The target is the UPF0033 domain-containing protein from Actinobacillus.

Target sequence: MMEIRRLDFRGYMCPMPVLMAHRALKQLPPHTQILFRLNKQSDIRDFELLCDEMGLVLKEKRESEDEIQLVIVSLD

Starting nanobody, numbered sequentially along the chain: QVQLQESGGGLVQAGGSLRLSCAASGNTSSDYLIGWYRQAPGKEREFVAAILGRRLIFYADSVKGRFTISRDNAKNTVYLQMNSLKPEDTAVYYCASTDFDYWGQGTQVTVSS

Predicted structure:
Amino acid sequence: MMEIRRLDFRGYMCPMPVLMAHRALKQLPPHTQILFRLNKQSDIRDFELLCDEMGLVLKEKRESEDEIQLVIVSLD
Amino acid sequence: QVQLQESGGGLVQAGGSLRLSCAASGNTSSDYLIGWYRQAPGKEREFVAAILGRRLIFYADSVKGRFTISRDNAKNTVYLQMNSLKPEDTAVYYCASTDFDYWGQGTQVTVSS
């Protein structure tokens, strides 16, 4: 069973969420994925590039009226 | 321990150009994300530009189109090419690794009108 950590970055403006996500994902424990909560002004393309650079998978993208949620997992 | 050293600051006339360098040394093999920040007197330190790997590049809106960040992996050095400089670009410029929460000592950039 894969565990999910949740990080709320809605209070931060570009590019801080991507920079903070990079820091968190470098320390991703085995069998863990991270759900990031982002404000509506966030650019998902930056997270796609981050995943590609780090060899990670952007598993889910969810949009609501108030926020964007991204789930990122390790391939291993 | 990571050490970051900035260089390339100086005095330049408005409209001029400067290139800043951030040389990283020590235990840097896993650190791909380097950023530039600046602080003018009496103001908060603000984000300028960052680069992760070769393709993930960010700029503050105030510098887009004028500044270019790049990386030379063979030298573990990140560059900030600053063109079309304005007096409001005057500040101490710092490089930092977001992974290590480590900052250099800063390099002064002064743009005269």
């Amino acid at each position: 069973m894969m565990e999910i950590r949740r990080l709320d970055f809605r209070g931060y403006m570009c590019p801080m969420p991507v920079l903070m996500a990079h820091r968190a994902l470098k320390q991703l424990p085995p069998h863990t994925q991270i759900l990031f909560r982002l404000n509506k002004q966030s650019d998902i393309r930056d997270f796609e590039l981050l995943c590609d650079e780090m060899g990670l998978v952007l598993k889910e993208k969810r949009e609501s009226e108030d926020e964007i949620q991204l789930v990122i997992v390790s391939l291993d | 321990q990571v050490q970051l050293q900035e260089s390339g600051g100086g005095l330049v006339q408005a409209g001029g150009s400067l290139r800043l360098s951030c040389a990283a040394s020590g235990n840097t093999s896993s650190d791909y994300l380097i950023g530039w920040y600046r602080q003018a007197p009496g103001k908060e330190r603000e984000f300028v530009a960052a680069i992760l790997g070769r393709r993930l590049i960010f700029y503050a809106d105030s510098v887009k189109g004028r500044f270019t960040i790049s990386r030379d992996n063979a030298k573990n050095t990140v560059y900030l090419q600053m063109n079309s400089l304005k007096p409001e670009d005057t500040a101490v410029y710092y490089c930092a690794s977001t992974d290590f929460d480590y900052w250099g000592q800063g390099t002064q950039v002064t743009v005269s009108s």

Every structure and every effect on binding described here is a computational prediction, not a measurement.

Q: What happens with F to L at position 58, in the binder's CDR2 loop?

A: The variant is more likely to bind, by the model, and becomes the running best. F58 lies against the target's P15, V18, L19 and D46. Leucine keeps the nonpolar partners and lets go of D46, while binder R55 gains packing against target L49 and a backbone hydrogen bond to E53. A smaller hydrophobic side chain may let the loop settle more comfortably.

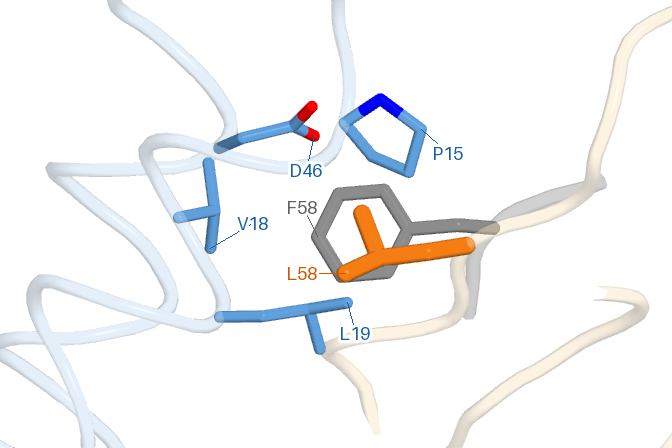
F to L at position 58, with the old side chain in gray, the new one in orange, and target P15, V18, L19 and D46 in blue. Each close-up shows one of several predicted models, with close polar atoms joined by dashes; the text goes by what most predictions agree on, which may be fewer bonds.

Q: How does D to T at position 99, in CDR3, fare?

A: The model sees about the same chance of binding, so D99 stays. Threonine gives up a salt bridge to target K26 and only grazes H22 and K26. Meanwhile, binder D101 forms a salt bridge with target R23, which may offset the loss.

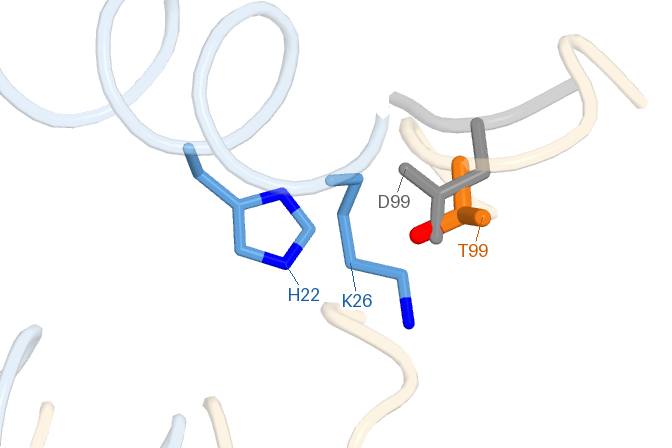
D to T at position 99, beside target H22 and K26.

Q: What about D to Y at position 31, in CDR1?

A: Binding becomes less likely in the model, and the change is dropped. D31 only brushes the target's H22 and K26, whereas tyrosine rests against E53. That added contact does not explain the decline.

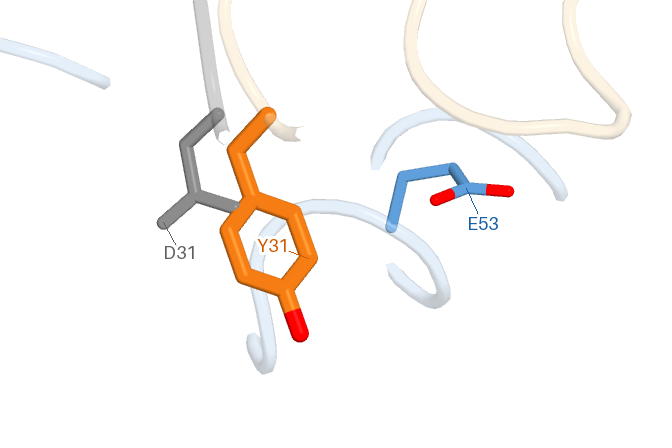
D to Y at position 31, shown with target E53.

Q: What does R to N at position 55, in CDR2, do?

A: It leaves the design far less likely to bind, by the model. R55 forms salt bridges with the target's D52 and E53, makes a backbone hydrogen bond to E53 and leans on L49. With asparagine, the model cannot place the binder reliably. This acidic patch probably needs the reach and positive charge of arginine, which stays.

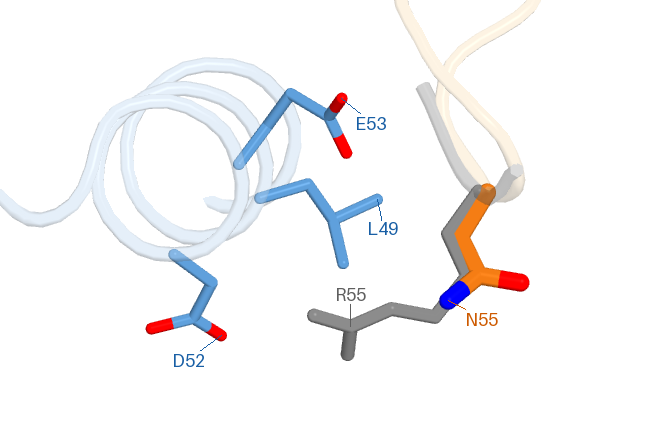
R to N at position 55, with target L49, D52 and E53.

Q: And D to E at position 31?

A: The predicted chance of binding is essentially unchanged, and the running best keeps D31. Glutamate carries the same charge on a longer side chain. It makes a backbone hydrogen bond to target H22, where aspartate has only a glancing contact, but this brings no clear benefit.

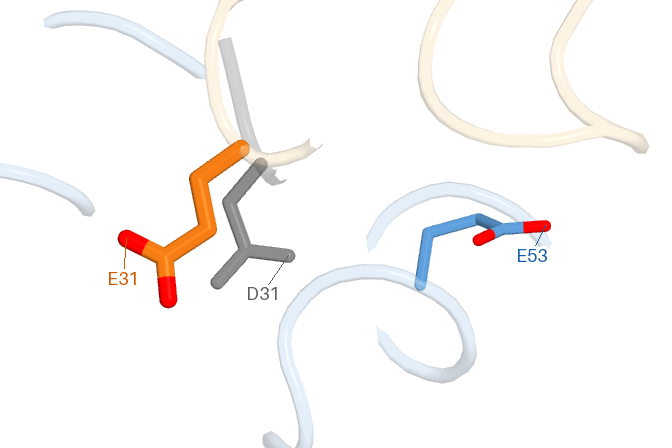
D to E at position 31, with target E53 in view.

Q: What comes of combining L to R at position 52, R to Q at position 54 and R to Q at position 55, all in CDR2?

A: By the model, this variant is far less likely to bind, and it is set aside. In the running best, L52 sits against target H22 and E53, R54 makes a backbone hydrogen bond to E53, and R55 pairs with the acidic patch. No dependable complex emerges after the changes. Losing R55 is a plausible cause, given the asparagine result, but the effects cannot be separated.

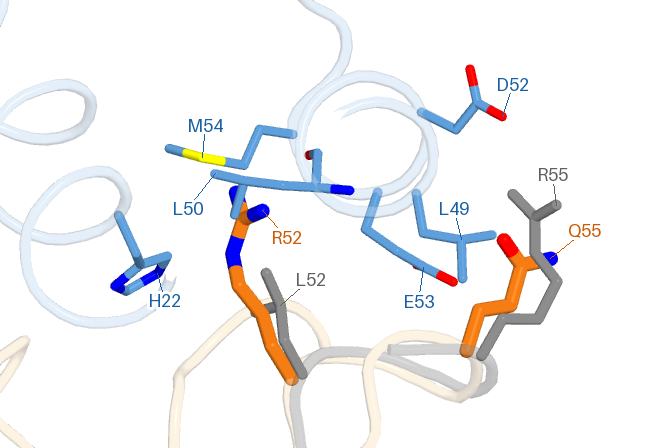
L to R at position 52 and R to Q at position 55, laid onto the earlier design's pose, with target H22, L49, L50, D52, E53 and M54.

Q: How does L to M at position 56, in CDR2, turn out?

A: The model rates it less likely to bind, so L56 remains. Leucine nestles against the target's V18, D46, L49 and L50. Methionine keeps all but D46, and binder R55 loses its packing against target L49. Branched leucine may fill this spot better than a flexible, unbranched chain.

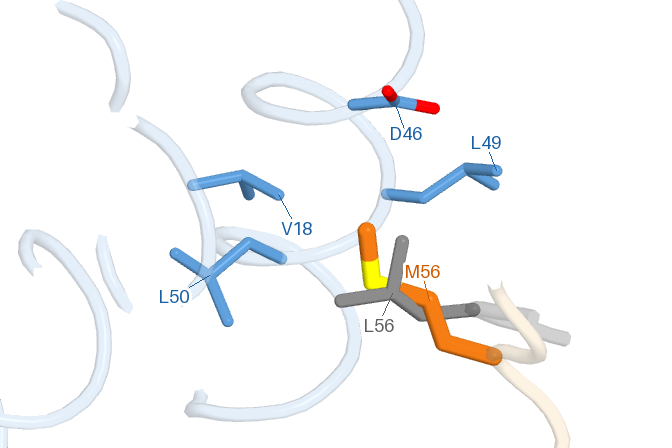
L to M at position 56, among target V18, D46, L49 and L50.

Q: What is the effect of L to V at position 58?

A: The modelled likelihood of binding falls, and leucine stays. L58 spans the target's P15, V18 and L19, while valine reaches only P15. Valine is also hydrophobic, but seems too short to cover the patch.

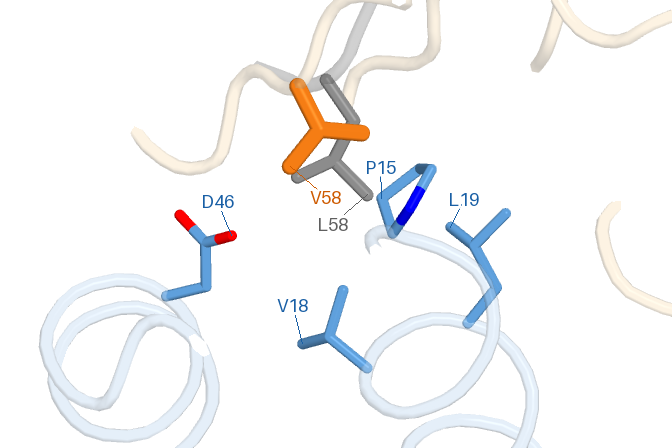
L to V at position 58, facing target P15, V18, L19 and D46.

Q: And L to A at position 58?

A: This variant is far less likely to bind, by the model, and is discarded. Leucine's hold on target P15, V18 and L19 gives way to a complex too uncertain to interpret. The series suggests a preferred size: alanine and valine are too small, phenylalanine is bulkier than needed, and leucine fits.

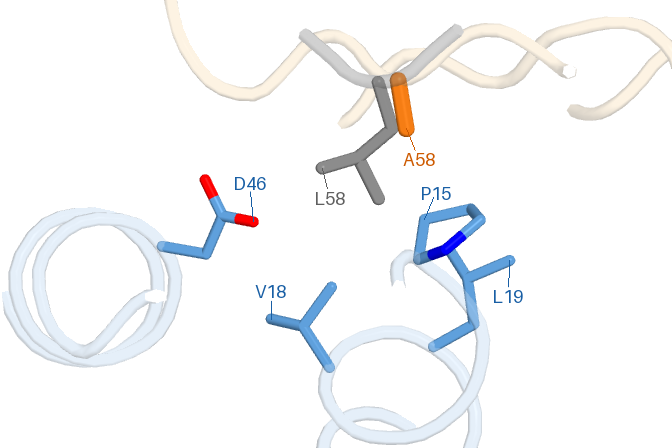
L to A at position 58, with target P15, V18, L19 and D46.

Q: What happens with L to I at position 52, L to K at position 56 and, in CDR3, T to D at position 98?

A: Predicted binding becomes far less likely, and none of the changes is kept. Beforehand, binder L52 touches target H22 and E53, T98 hydrogen bonds to target H22, and L56 covers the patch around target L49 and L50. The variant has no trustworthy docked arrangement. Burying lysine in that largely nonpolar patch could be costly, though this variant does not isolate it.

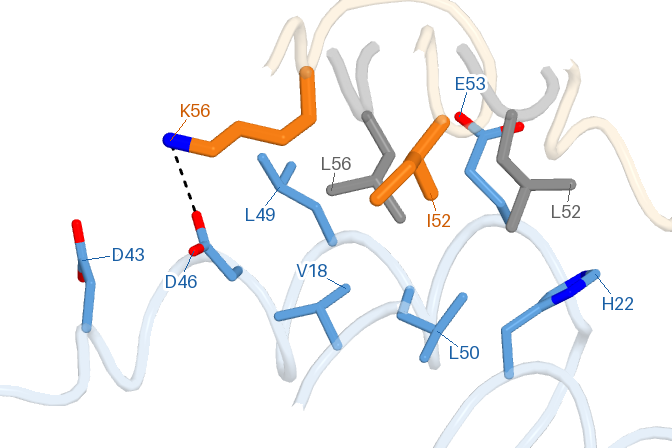
L to K at position 56 and L to I at position 52, with target V18, H22, D43, D46, L49, L50 and E53.

Q: Where does A to W at position 50, in CDR2, lead?

A: To a design the model finds less likely to bind, so A50 stays. Alanine hardly reaches target L19. Tryptophan presses against V18 and L19, but the binder's L33 and framework residue F47 both lose their packing on L19. The large ring appears to crowd out its neighbours.

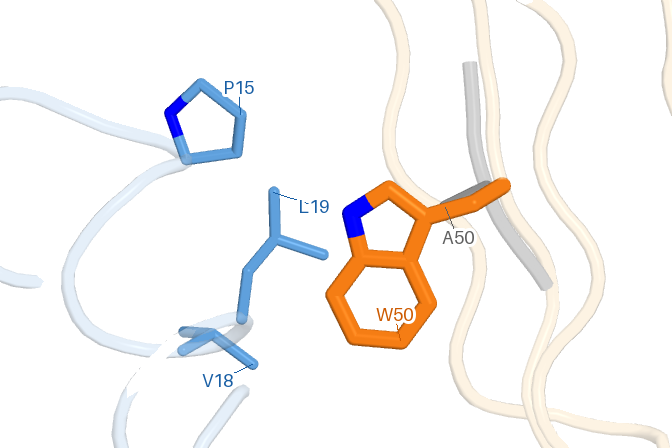
A to W at position 50, near target P15, V18 and L19.

Q: What about A to I at position 50?

A: The modelled chance of binding holds about level, and the running best stands. Isoleucine makes fuller contact with target L19 than alanine does, while binder F47 and L58 lose theirs. This looks like a trade with no net gain.

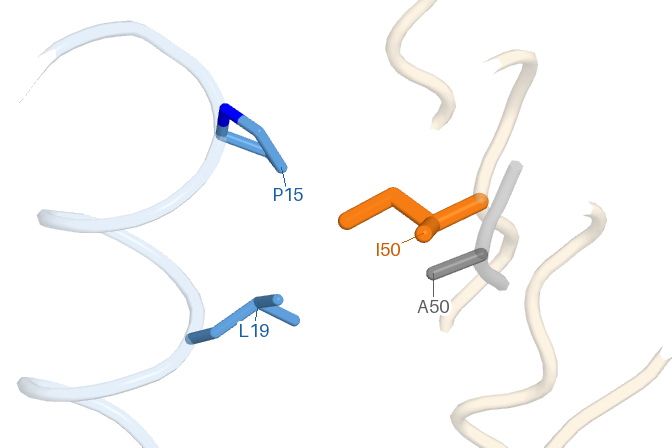
A to I at position 50, next to target P15 and L19.

Q: How does T to D at position 98 fare alone?

A: The model judges it more likely to bind, making it the new running best. Threonine's hydrogen bond to target H22 is replaced by a salt bridge to K26, and binder F47 gains contact with target M16. A negative charge plausibly suits this basic stretch of helix. The result also points to position 52, 56 or both as the trouble in the earlier combination.

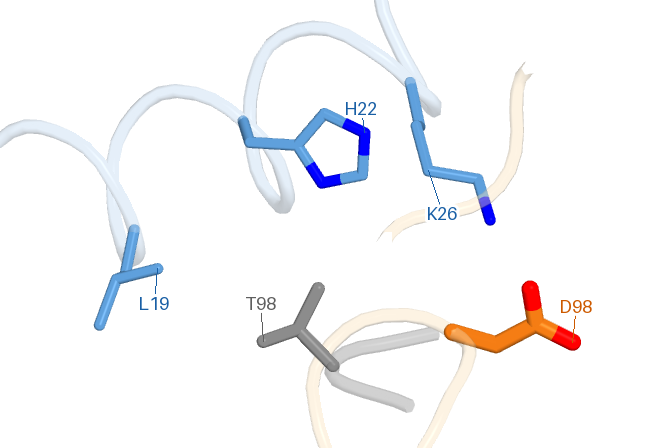
T to D at position 98, with target L19, H22 and K26.

Q: What follows from S to G at position 30, in CDR1, with D to N at position 98 and F to D at position 100, in CDR3?

A: Binding is more likely, by the model, and all three changes join the running best. Position 30 has no lasting target contact either way. N98 gives up the salt bridge to target K26, but packs against L19 and R23, hydrogen bonds to H22 and the backbone of L19, and makes a backbone hydrogen bond to R23. Where F100 rests on target L19, D100 only skims R23. Binder L52 also loses its packing on target H22, and D99 its backbone hydrogen bond to target R23.

Unlike aspartate, asparagine has a side chain that can donate hydrogen bonds. That may help here, but no single change can take the credit.

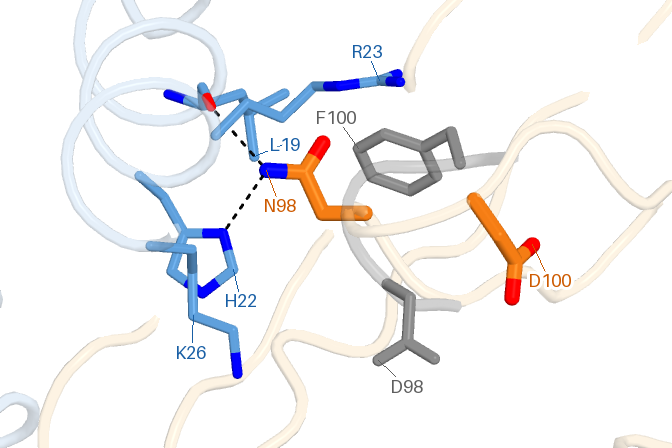
D to N at position 98 and F to D at position 100, alongside target L19, H22, R23 and K26.

Q: How do A to I at position 50, R to Y at position 54 and N to D at position 98 do together?

A: They lower the predicted chance of binding and are not kept. I50 again packs against target L19 as binder F47 and L58 lose it, and F47 also leaves target M16. Y54 lacks the backbone hydrogen bond that R54 makes to target E53. D98 keeps the hydrogen bonds to target H22 and R23, but loses asparagine's packing and its bond to the L19 backbone. Any of these losses could contribute.

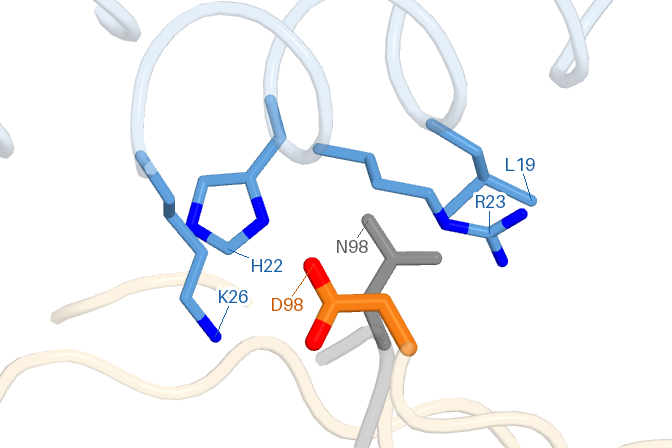
N to D at position 98, with target L19, H22, R23 and K26.

Q: What about L to H at position 33, in CDR1, plus R to S at position 55 and Y to I at position 59, in CDR2?

A: The model makes this variant far less likely to bind, so the running best is unchanged. Binder L33 normally lies against target L19 and H22, R55 holds the acidic patch, and Y59 just grazes target P15. The new complex is too uncertain to read. Removing R55 is again a suspect, though the other changes may matter too.

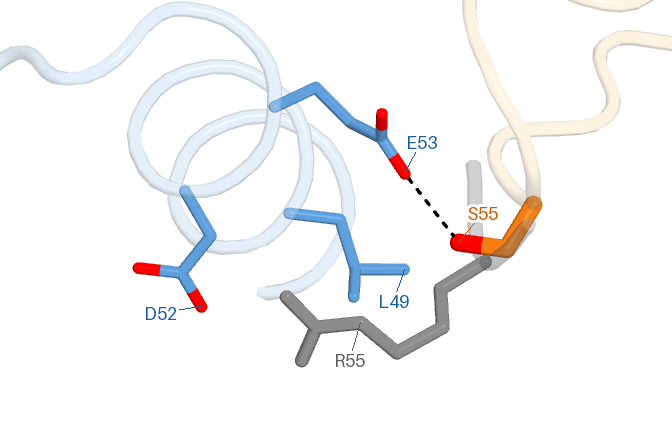
R to S at position 55, beside target L49, D52 and E53.

Q: What results from D to I at position 31, L to I at position 52 and D to G at position 99?

A: The computed likelihood of binding drops sharply, and the variant is set aside. I31 loses a backbone hydrogen bond to target K26, G99 loses the salt bridge and packing there, and position 52 shifts from target E53 to L50. Binder L33, F47 and R55 also shed contacts. New salt bridges, from binder D100 to target R23 and D101 to K26, apparently cannot compensate. Which change matters most is unresolved.

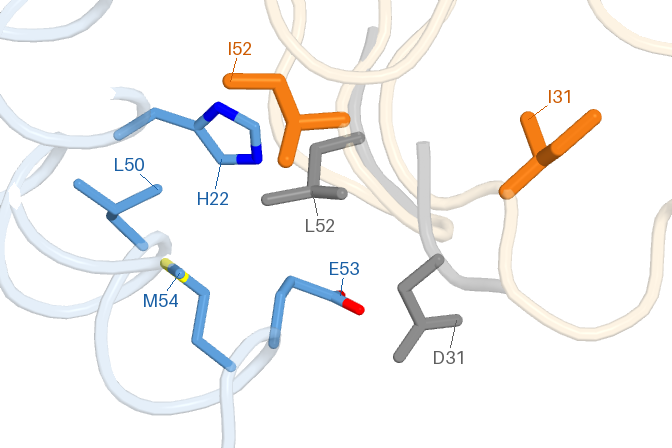
L to I at position 52 and D to I at position 31, with target H22, L50, E53 and M54.

Q: What does L to S at position 33 do?

A: The variant is far less likely to bind, by the model, and L33 stays. Leucine packs against target L19 and H22, whereas serine offers a hydrogen bond to H22. Binder L52 moves from target E53 to L19 and H22, while N98 loses its packing on target L19 and L58 on D46. A small polar side chain seems a poor substitute for leucine's nonpolar bulk.

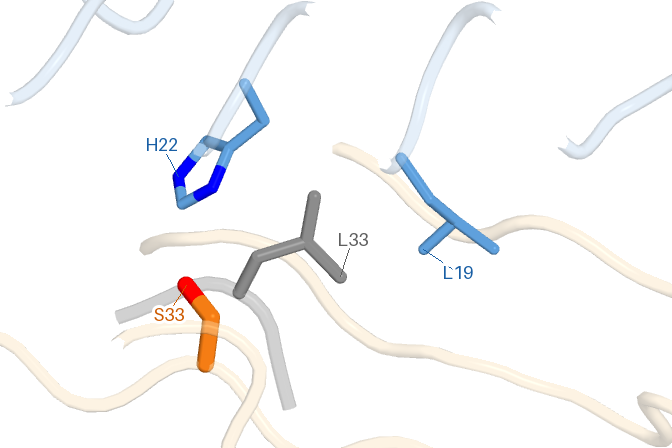
L to S at position 33, facing target L19 and H22.

The best design overall carries S to G at position 30, F to L at position 58, T to N at position 98 (by way of D) and F to D at position 100. By the model, it is far more likely to bind than the starting nanobody, and its interface is predicted with confidence.

Final sequence: QVQLQESGGGLVQAGGSLRLSCAASGNTSGDYLIGWYRQAPGKEREFVAAILGRRLILYADSVKGRFTISRDNAKNTVYLQMNSLKPEDTAVYYCASNDDDYWGQGTQVTVSS

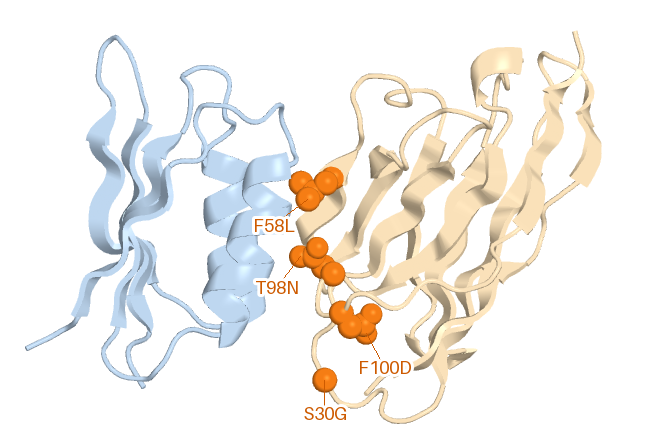
The whole final complex, with the target in pale blue, the binder in pale orange and the side chains that differ from the start as orange spheres.

The predictions favor a binder that covers the target's nonpolar surface with well-sized hydrophobic side chains. Leucine is preferred at position 58 against target P15, V18 and L19, at position 56 against L49 and L50, and at position 33 against L19 and H22. The binder's F47 adds cover over target P15, M16 and L19, and alanine is enough at position 50.

Around that core, they favor matched polar partners. Binder R55 reaches the acidic D52 and E53 of the target, with L52 and R54 also contacting E53. On the basic side, binder D99 and D101 pair with target K26 and R23, although threonine is tolerated at position 99. Position 98 favors aspartate over threonine, and the best combination has asparagine there, hydrogen bonding along the target helix.

The changes to avoid, by the model, are removing the long, positive side chain at position 55, shrinking the leucines at 33 or 58, putting methionine at 56, and adding tryptophan at 50 or tyrosine at 31. A new contact seems to offer little when it displaces packing that neighbouring residues already provide.